Client: The starting design is a 72-residue minibinder: MLDEFREAFRALRESPSPEYREGFEKLIDEYREQIRNDKGINPRVRRLAEQFLDLFQRLLKFKEIAEEDDEE

Its target is an OmpH family outer membrane protein from Saprospirales: MIYWMKRGGISLLLILAVAVGSQAQKFGYLNSAELLSKMPETQSADASLKSYRDGLVSKGQKMAEDLQNKYLNYMEQANSGAMTPVQMQSAEAELQQDQQKLAAYEQEVMDKVQKKRQELYTPILEKVQTAIEEVGKEQSYEFIFDVGVMNVLLFAEESDNVAPLVKKKLNL

This is the structural model for those sequences.
């Protein structure tokens, strides 16, 4: 009896220790891109970025059209013999300066669009990240994988999809 | 030459598709070779024509920027 009880007590403690140490880690997943596409803030950001980009591009296209018209006019005059060497040199200098202005503007457009994109989308991405973190803490997830960004999950059960919980946090 | 350049520019400005733009770039490369190999062309006109062809790359870049994010 006493020997059996001492053996039983040690075995019970070891079983309890193994059971506690063998708790399954809780992993979740969602598609953040699908979630973002449904948010009104994303739709507003898309429209604002498009409007901003279209305005900058329209100016650049007009600058290119005006410059091409100058090239065509000067080539026509040169081809007809209507230009002196001094006039031709002045035309080439003007065209070269205008080319440099257009190249600088093209770079400015790319930089401005990139900065505007970050300005518009960063707060939206932060809102989603915060909602995901809240769900993870409330539901005791160890990890939540974003399958819209990572292609590492080849199988996952639907019950581990946290998108419905995150949508509720975002009032979607 | 000048009429061809006007028509090529108009076609690029009005071009609806990326596939047309790739074909257009090849056409521009062909024009660049023709200009380089034309020994009868006025050297100043050749320089202007070559610079004019460079502007098509600028117009293509602006079209790419405008179409960068066409999600619906």
């Amino acid at each position: 009896m006493i020997y059996w009880m001492k053996r039983g007590g040690i075995s019970l403690l070891l079983i309890l220790a193994v059971a506690v140490g063998s708790q399954a880690q809780k992993f979740g997943y969602l598609n953040s891109a699908e979630l973002l596409s449904k948010m009104p803030e994303t739709q507003s950001a898309d429209a604002s970025l498009k409007s901003y980009r279209d305005g900058l591009v329209s100016k650049g296209q007009k600058m290119a059209e005006d410059l091409q018209n100058k090239y065509l006019n000067y080539m026509e005059q040169a081809n007809s013999g209507a230009m002196t060497p001094v006039q031709m040199q002045s035309a080439e200098a003007e065209l070269q300066q205008d080319q440099q202005k257009l190249a600088a503007y093209e770079q400015e457009v790319m930089d401005k669009v990139q900065k505007k994109r970050q300005e518009l989308y960063t707060p939206i991405l932060e809102k989603v990240q915060t909602a995901i973190e809240e769900v993870g803490k409330e539901q005791s997830y160890e990890f939540i994988f974003d399958v819209g960004v990572m292609n590492v999950l080849l199988f996952a059960e639907e019950s581990d999809n946290v998108a419905p919980l995150v949508k509720k946090k975002l009032n979607l | 030459m000048l009429d061809e350049f006007r028509e090529a520019f108009r076609a690029l400005r009005e071009s609806p598709s990326p596939e047309y733009r790739e074909g257009f770039e090849k056409l521009i490369d062909e024009y660049r070779e023709q200009i380089r190999n034309d020994k009868g062309i006025n050297p100043r006109v050749r320089r202007l024509a070559e610079q004019f062809l460079d502007l098509f790359q600028r117009l293509l870049k602006f079209k790419e920027i405008a179409e960068e994010d066409d999600e619906e």

How does the binder sit?

Consultant: Its third helix lies along a helical stretch of the target. Binder L48, F52 and L55 gather around target Y71, while binder F62 and I65 cover the area near target V57. From the first helix, binder L2 and F5 reach target M75. All structures and binding outcomes here are computed predictions, without experimental support. This design is our initial reference.

Client: What does F9→Y do in the binder's first helix?

Consultant: Predicted binding is unchanged. Either ring rests against target E65 and Q68, so the added hydroxyl appears to offer little. The reference stays.

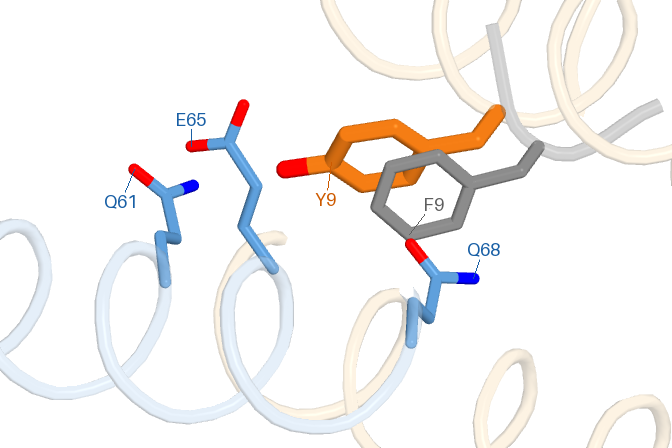
F9→Y near target Q61, E65 and Q68, with the old side chain gray, the new one orange and target residues blue. In every panel, a dashed line is a polar contact in that particular model; the text follows the consensus of the predictions, so the two can differ.

Client: What about F56→L with K61→R, in the third helix?

Consultant: This mutant ranks worse. Binder F56 grazes target Q68, whereas leucine finds no lasting contact. Binder K61 lies against target E106 and M110; arginine forms a salt bridge with E106 but leaves M110. Lost packing may outweigh the charge pair, though neither mutation is isolated.

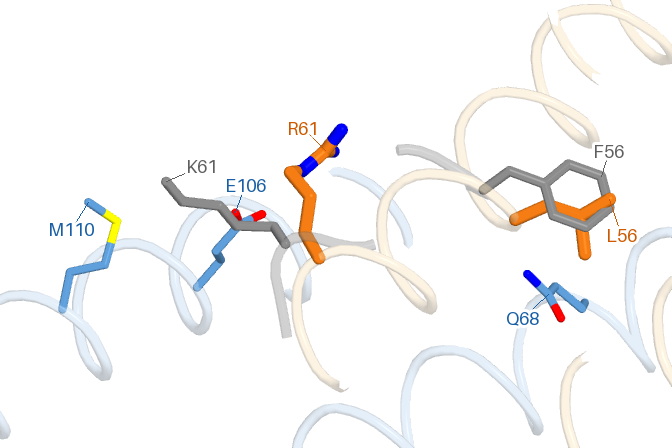
K61→R and F56→L with target Q68, E106 and M110.

Client: And L2→N together with L55→F?

Consultant: Predicted binding is greatly reduced. In the reference, binder L2 meets target M75 and E76, and binder L55 nestles among target L67, Q68, Y71 and Q99. The mutant cannot be placed reliably, so there are no new contacts to explain the drop.

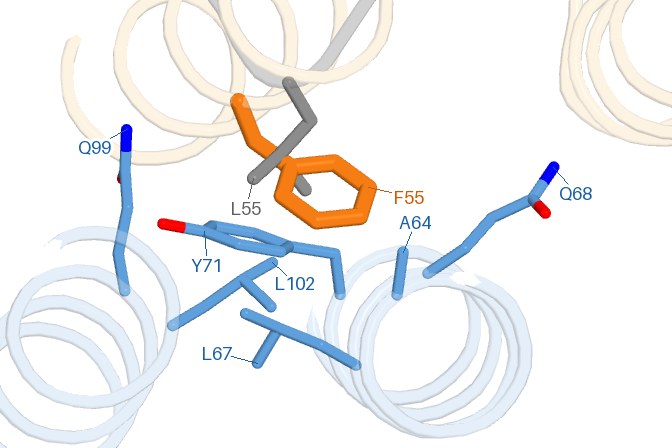
L55→F among target L67, Q68, Y71 and Q99.

Client: How does A66→Q fare, late in the third helix?

Consultant: It is predicted to be tolerated, without displacing the reference. Glutamine keeps alanine's contact with target V57 but lacks its backbone hydrogen bond to target R53. There seems to be room here for a longer, polar side chain.

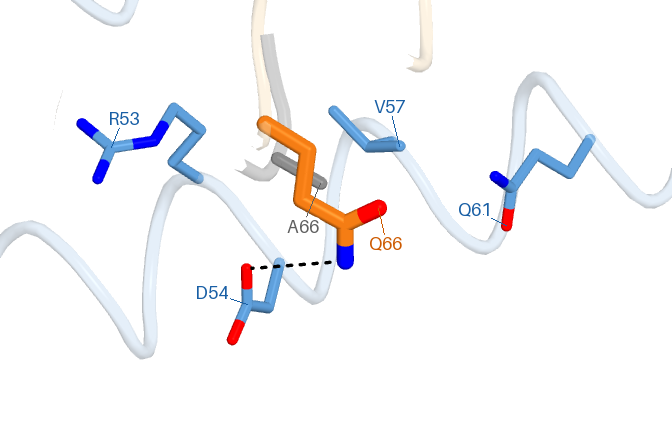
A66→Q beside target R53, D54, V57 and Q61.

Client: What happens with L2→Y and L55→M?

Consultant: The mutant ranks far lower. Binder Y2 keeps target M75 but loses E76. Binder M55 holds target L67 and Q68, exchanging Y71 and Q99 for A64, and binder L48 also leaves target Y71 and M75. Disturbed packing around that tyrosine is a plausible cause, and either mutation could contribute.

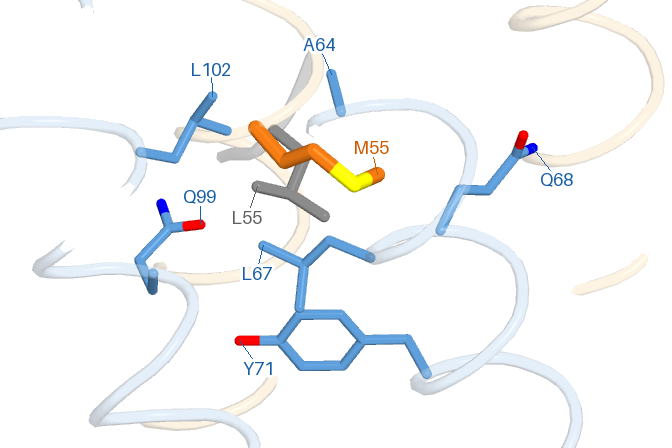
L55→M with target A64, L67, Q68, Y71 and Q99.

Client: And L55→R paired with A66→W?

Consultant: The pair is predicted to be severely damaging. No trustworthy bound arrangement emerges. Putting a charge where leucine meets target L67 and Y71 could be costly, but so could a bulky tryptophan where alanine meets target V57.

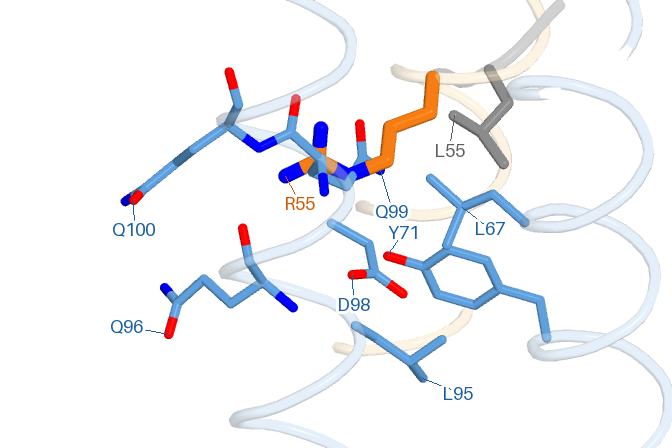
L55→R overlaid on the reference pose, near target L67, Y71, L95 and Q99.

Client: Does E68→Q, near the binder's C-terminus, matter?

Consultant: It ranks about level with the reference, which stays. Both side chains only brush target R117, suggesting that the negative charge contributes little in this design.

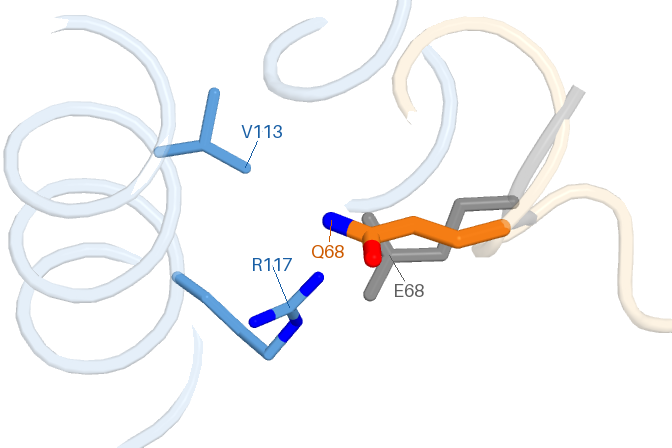
E68→Q near target V113 and R117.

Client: What does F62→Y do in the third helix?

Consultant: It is predicted to diminish binding sharply. Binder F62 sits among target V57, G60, L102, Y105 and E106, and tyrosine keeps all but V57. That modest change hardly explains so large a drop. One possibility is that the hydroxyl enters a snug site without a hydrogen-bond partner to replace water.

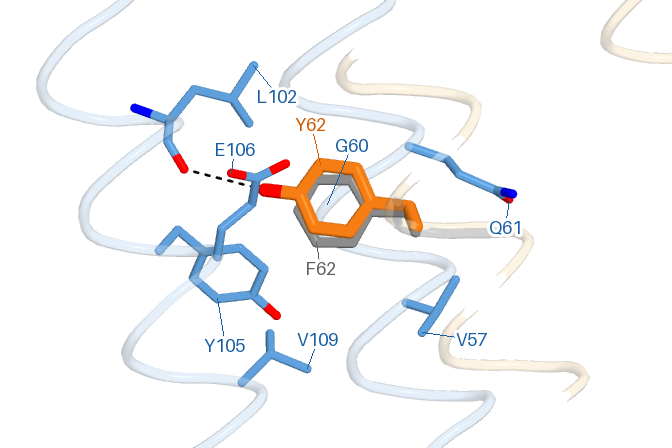
F62→Y among target V57, G60, L102, Y105 and E106.

Client: How about R44→D with L48→Y, early in that helix?

Consultant: Predicted binding is reduced. Binder R44 touches target P85 and M88, while aspartate retains only M88. Binder Y48 keeps leucine's contacts with target Y71, Y74 and M75, trading M88 for A78 and L95. The larger ring may fit less comfortably, but its effect cannot be separated from the charge reversal.

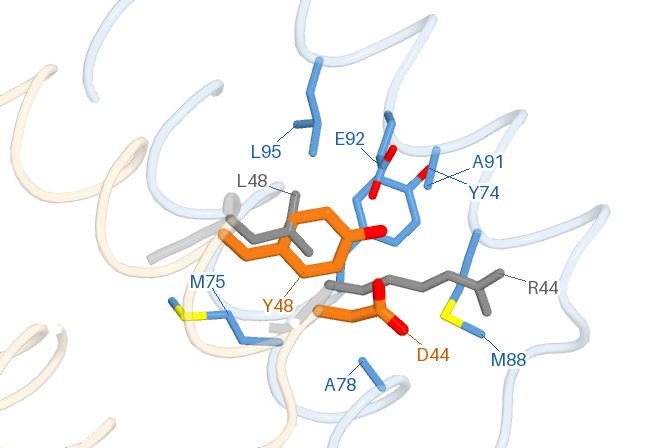
L48→Y and R44→D with target Y74, M75, A78, M88 and L95.

Client: And K63→L, further along the helix?

Consultant: The ranking is essentially unchanged, so the mutation is not kept. Lysine and leucine both merely skim target Q61, leaving little for a hydrophobic side chain to bury. Elsewhere, the first helix loses some contacts while the third gains others.

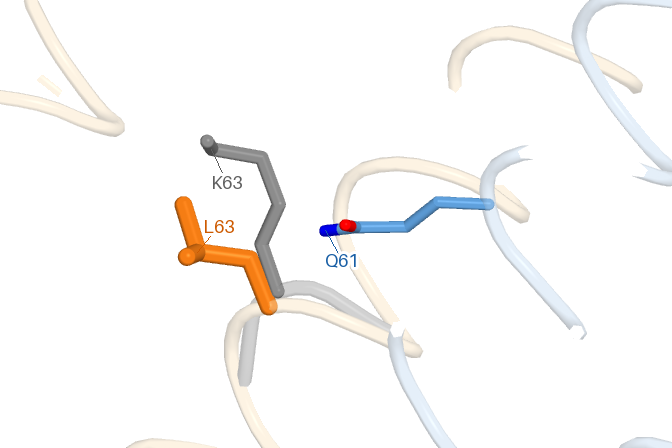
K63→L beside target Q61.

Client: What comes of I65→L?

Consultant: It ranks lower. The backbone hydrogen bond to target R53 survives, but isoleucine's packing against target R53, V57 and V109 disappears. These side chains are the same size, so shape probably matters: isoleucine branches nearer the backbone, which seems to put its bulk within reach of this surface.

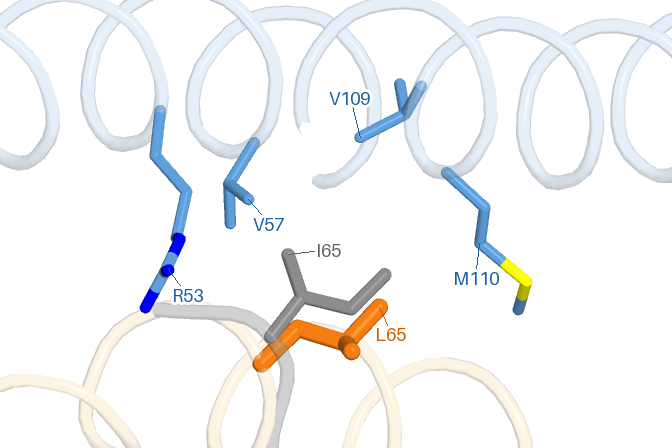
I65→L with target R53, V57, V109 and M110.

Client: What about R58→V combined with F62→L?

Consultant: Predicted binding is heavily reduced, and the mutant's placement is uncertain. The mutations remove an arginine that lies along target L102 and A103 and pairs with E106, as well as the ring that meets target V57 and Y105. Leucine may underfill the ring's site, but the pair cannot establish that.

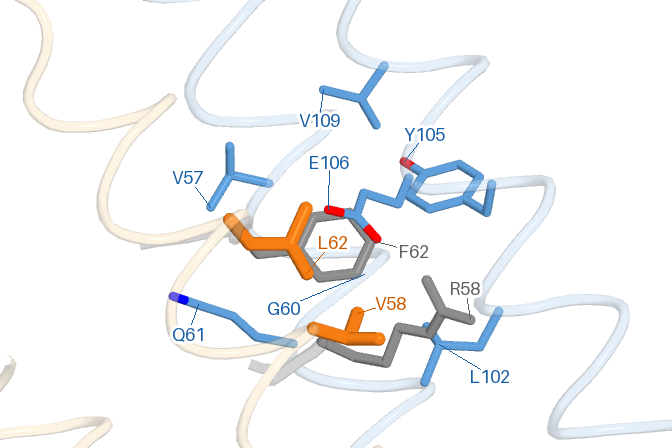
F62→L and R58→V near target V57, L102, Y105 and E106.

Client: How does L55→A fare?

Consultant: It ranks far worse. Alanine reaches only target L67, giving up Q68, Y71 and Q99, and binder L48 slips off target M75 and M88. This mutation stands alone, so it shows that leucine itself matters to the prediction, probably by filling space at the center of the interface.

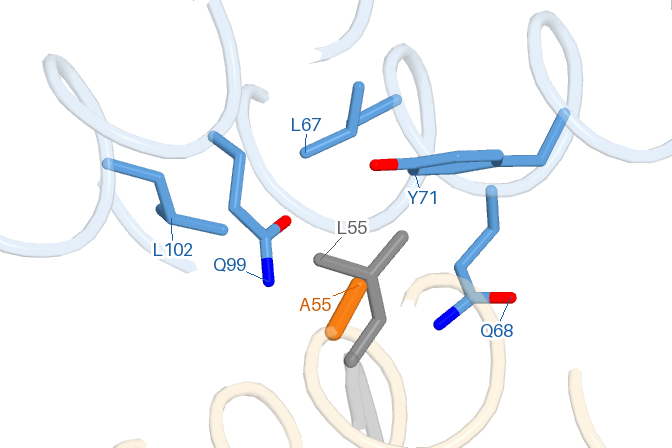
L55→A among target L67, Q68, Y71 and Q99.

Client: And F9→Y with R44→E?

Consultant: Together they are predicted to be tolerated, and the reference stands. Binder Y9 now leaves target E65 and Q68 and only grazes Q61. Binder E44 keeps target M88 but loses P85. A positive charge at binder position 44 therefore looks dispensable.

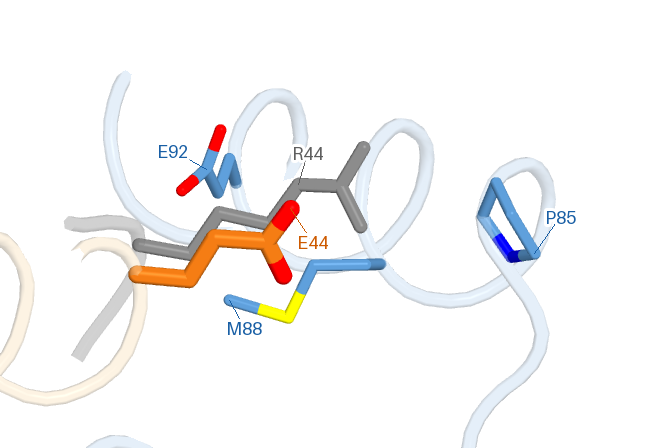
R44→E near target P85, M88 and E92.

Client: What does R44→F do?

Consultant: Predicted binding is improved, and this mutant becomes the reference. Where arginine touches target P85 and M88, phenylalanine settles against A78, M83, M88 and E92. Nearby, binder V45 gains target M75, and binder L48 moves from target M88 to L95. Methionines and alanine offer a nonpolar surface, which an aromatic ring likely covers better than a charged side chain does.

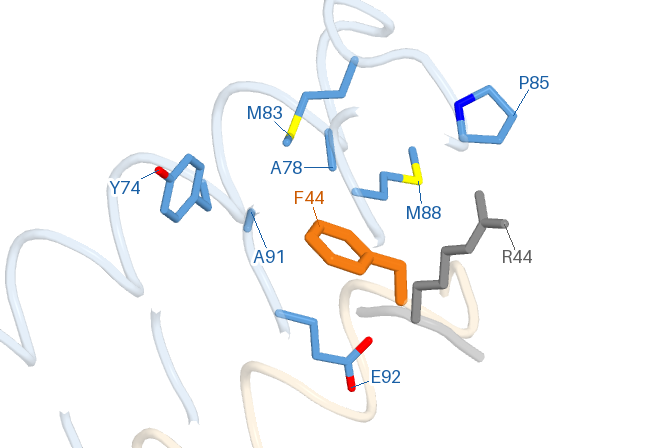
R44→F with target A78, M83, P85, M88 and E92.

Client: With F44 in the binder, what about F9→L and R58→I?

Consultant: The pair is predicted to boost binding, so both join F44 in the new reference. Binder L9 keeps target Q68 but leaves E65. Binder I58 keeps target L102, losing A103 and the salt bridge to E106. Those losses do not explain the gain, which may arise nearby: binder F52 adds a backbone hydrogen bond to target Q68, binder F56 settles against that same residue, and binder L59 reaches target A64. The helix may seat better, though neither mutation can take the credit alone.

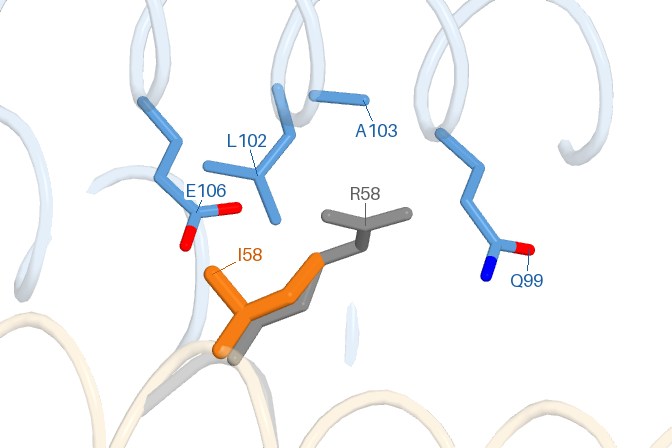
R58→I beside target Q99, L102, A103 and E106.

Client: How do L48→V and F52→S compare with that reference?

Consultant: The mutant ranks lower. Binder V48 retains target Y71, M75 and L95 but loses Y74 and E92. Binder F52 spans target Q68, Y71, L72 and M75, whereas serine touches only Y71 and lacks the hydrogen bond to Q68. Shrinking both side chains probably leaves this largely hydrophobic patch poorly covered.

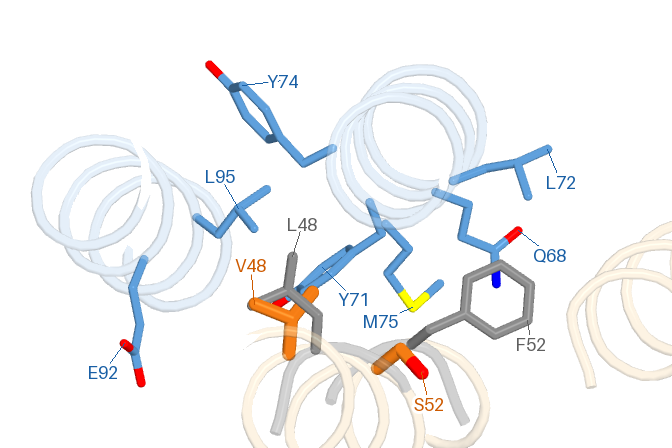
L48→V and F52→S with target Q68, Y71, L72, Y74 and M75.

Client: And F52→S with L55→F?

Consultant: That combination is predicted to be highly damaging. Binder S52 again reaches only target Y71. Binder F55 keeps target L67 and Q68 but swaps Y71 and Q99 for A64 and L102, and binder Q51 loses its hydrogen bond to target Y71. The new ring apparently points away from that tyrosine and fails to replace the lost packing, although both mutations may contribute.

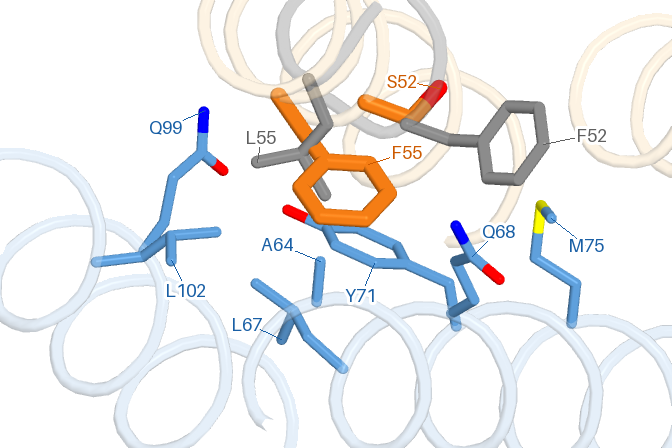
L55→F and F52→S near target A64, L67, Q68, Y71 and L102.

Client: Which design ranks highest overall?

Consultant: The one carrying F9→L, R44→F and R58→I. It ranks better than the start, and its interface is predicted with confidence: MLDEFREALRALRESPSPEYREGFEKLIDEYREQIRNDKGINPFVRRLAEQFLDLFQILLKFKEIAEEDDEE

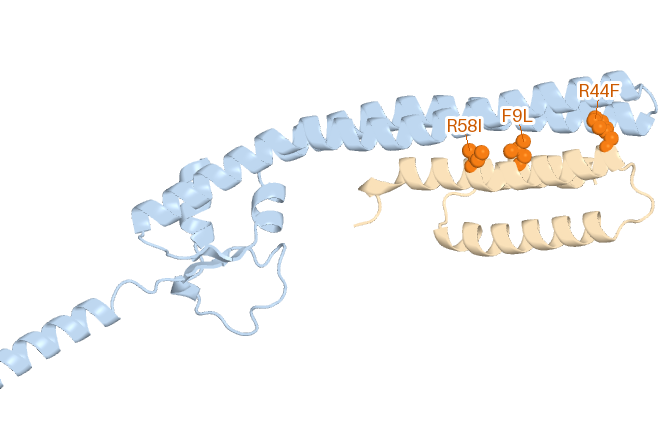
The whole final complex, with the target pale blue, the binder pale orange and side chains that differ from the start as orange spheres.

Client: So what does this target want from a binder?

Consultant: The predictions favor a well-fitted hydrophobic stripe along the binder's third helix. At its center, they favor leucine at binder position 55, against target L67 and Y71. Alanine there ranks far worse, as does every paired mutant carrying methionine, phenylalanine or arginine there. Binder L48 and F52 cover target Y71 and M75, with binder Q51 hydrogen bonding to that tyrosine, though the mutation evidence for L48 and F52 comes only from pairs.

Toward one end, the predictions prefer phenylalanine at binder position 62 and isoleucine at 65, both against target V57. At the other, they favor phenylalanine at binder position 44, over target M83 and M88. Binder L9 and I58 are predicted to be advantageous together, even at the cost of a salt bridge, while binder positions 63, 66 and 68 accept the substitutions tried without benefit.

The predictions argue against shrinking the central side chains, disturbing the packing around target Y71, or assuming that similar residues are interchangeable: even a hydroxyl on binder F62 or a shifted branch on binder I65 reduces predicted binding.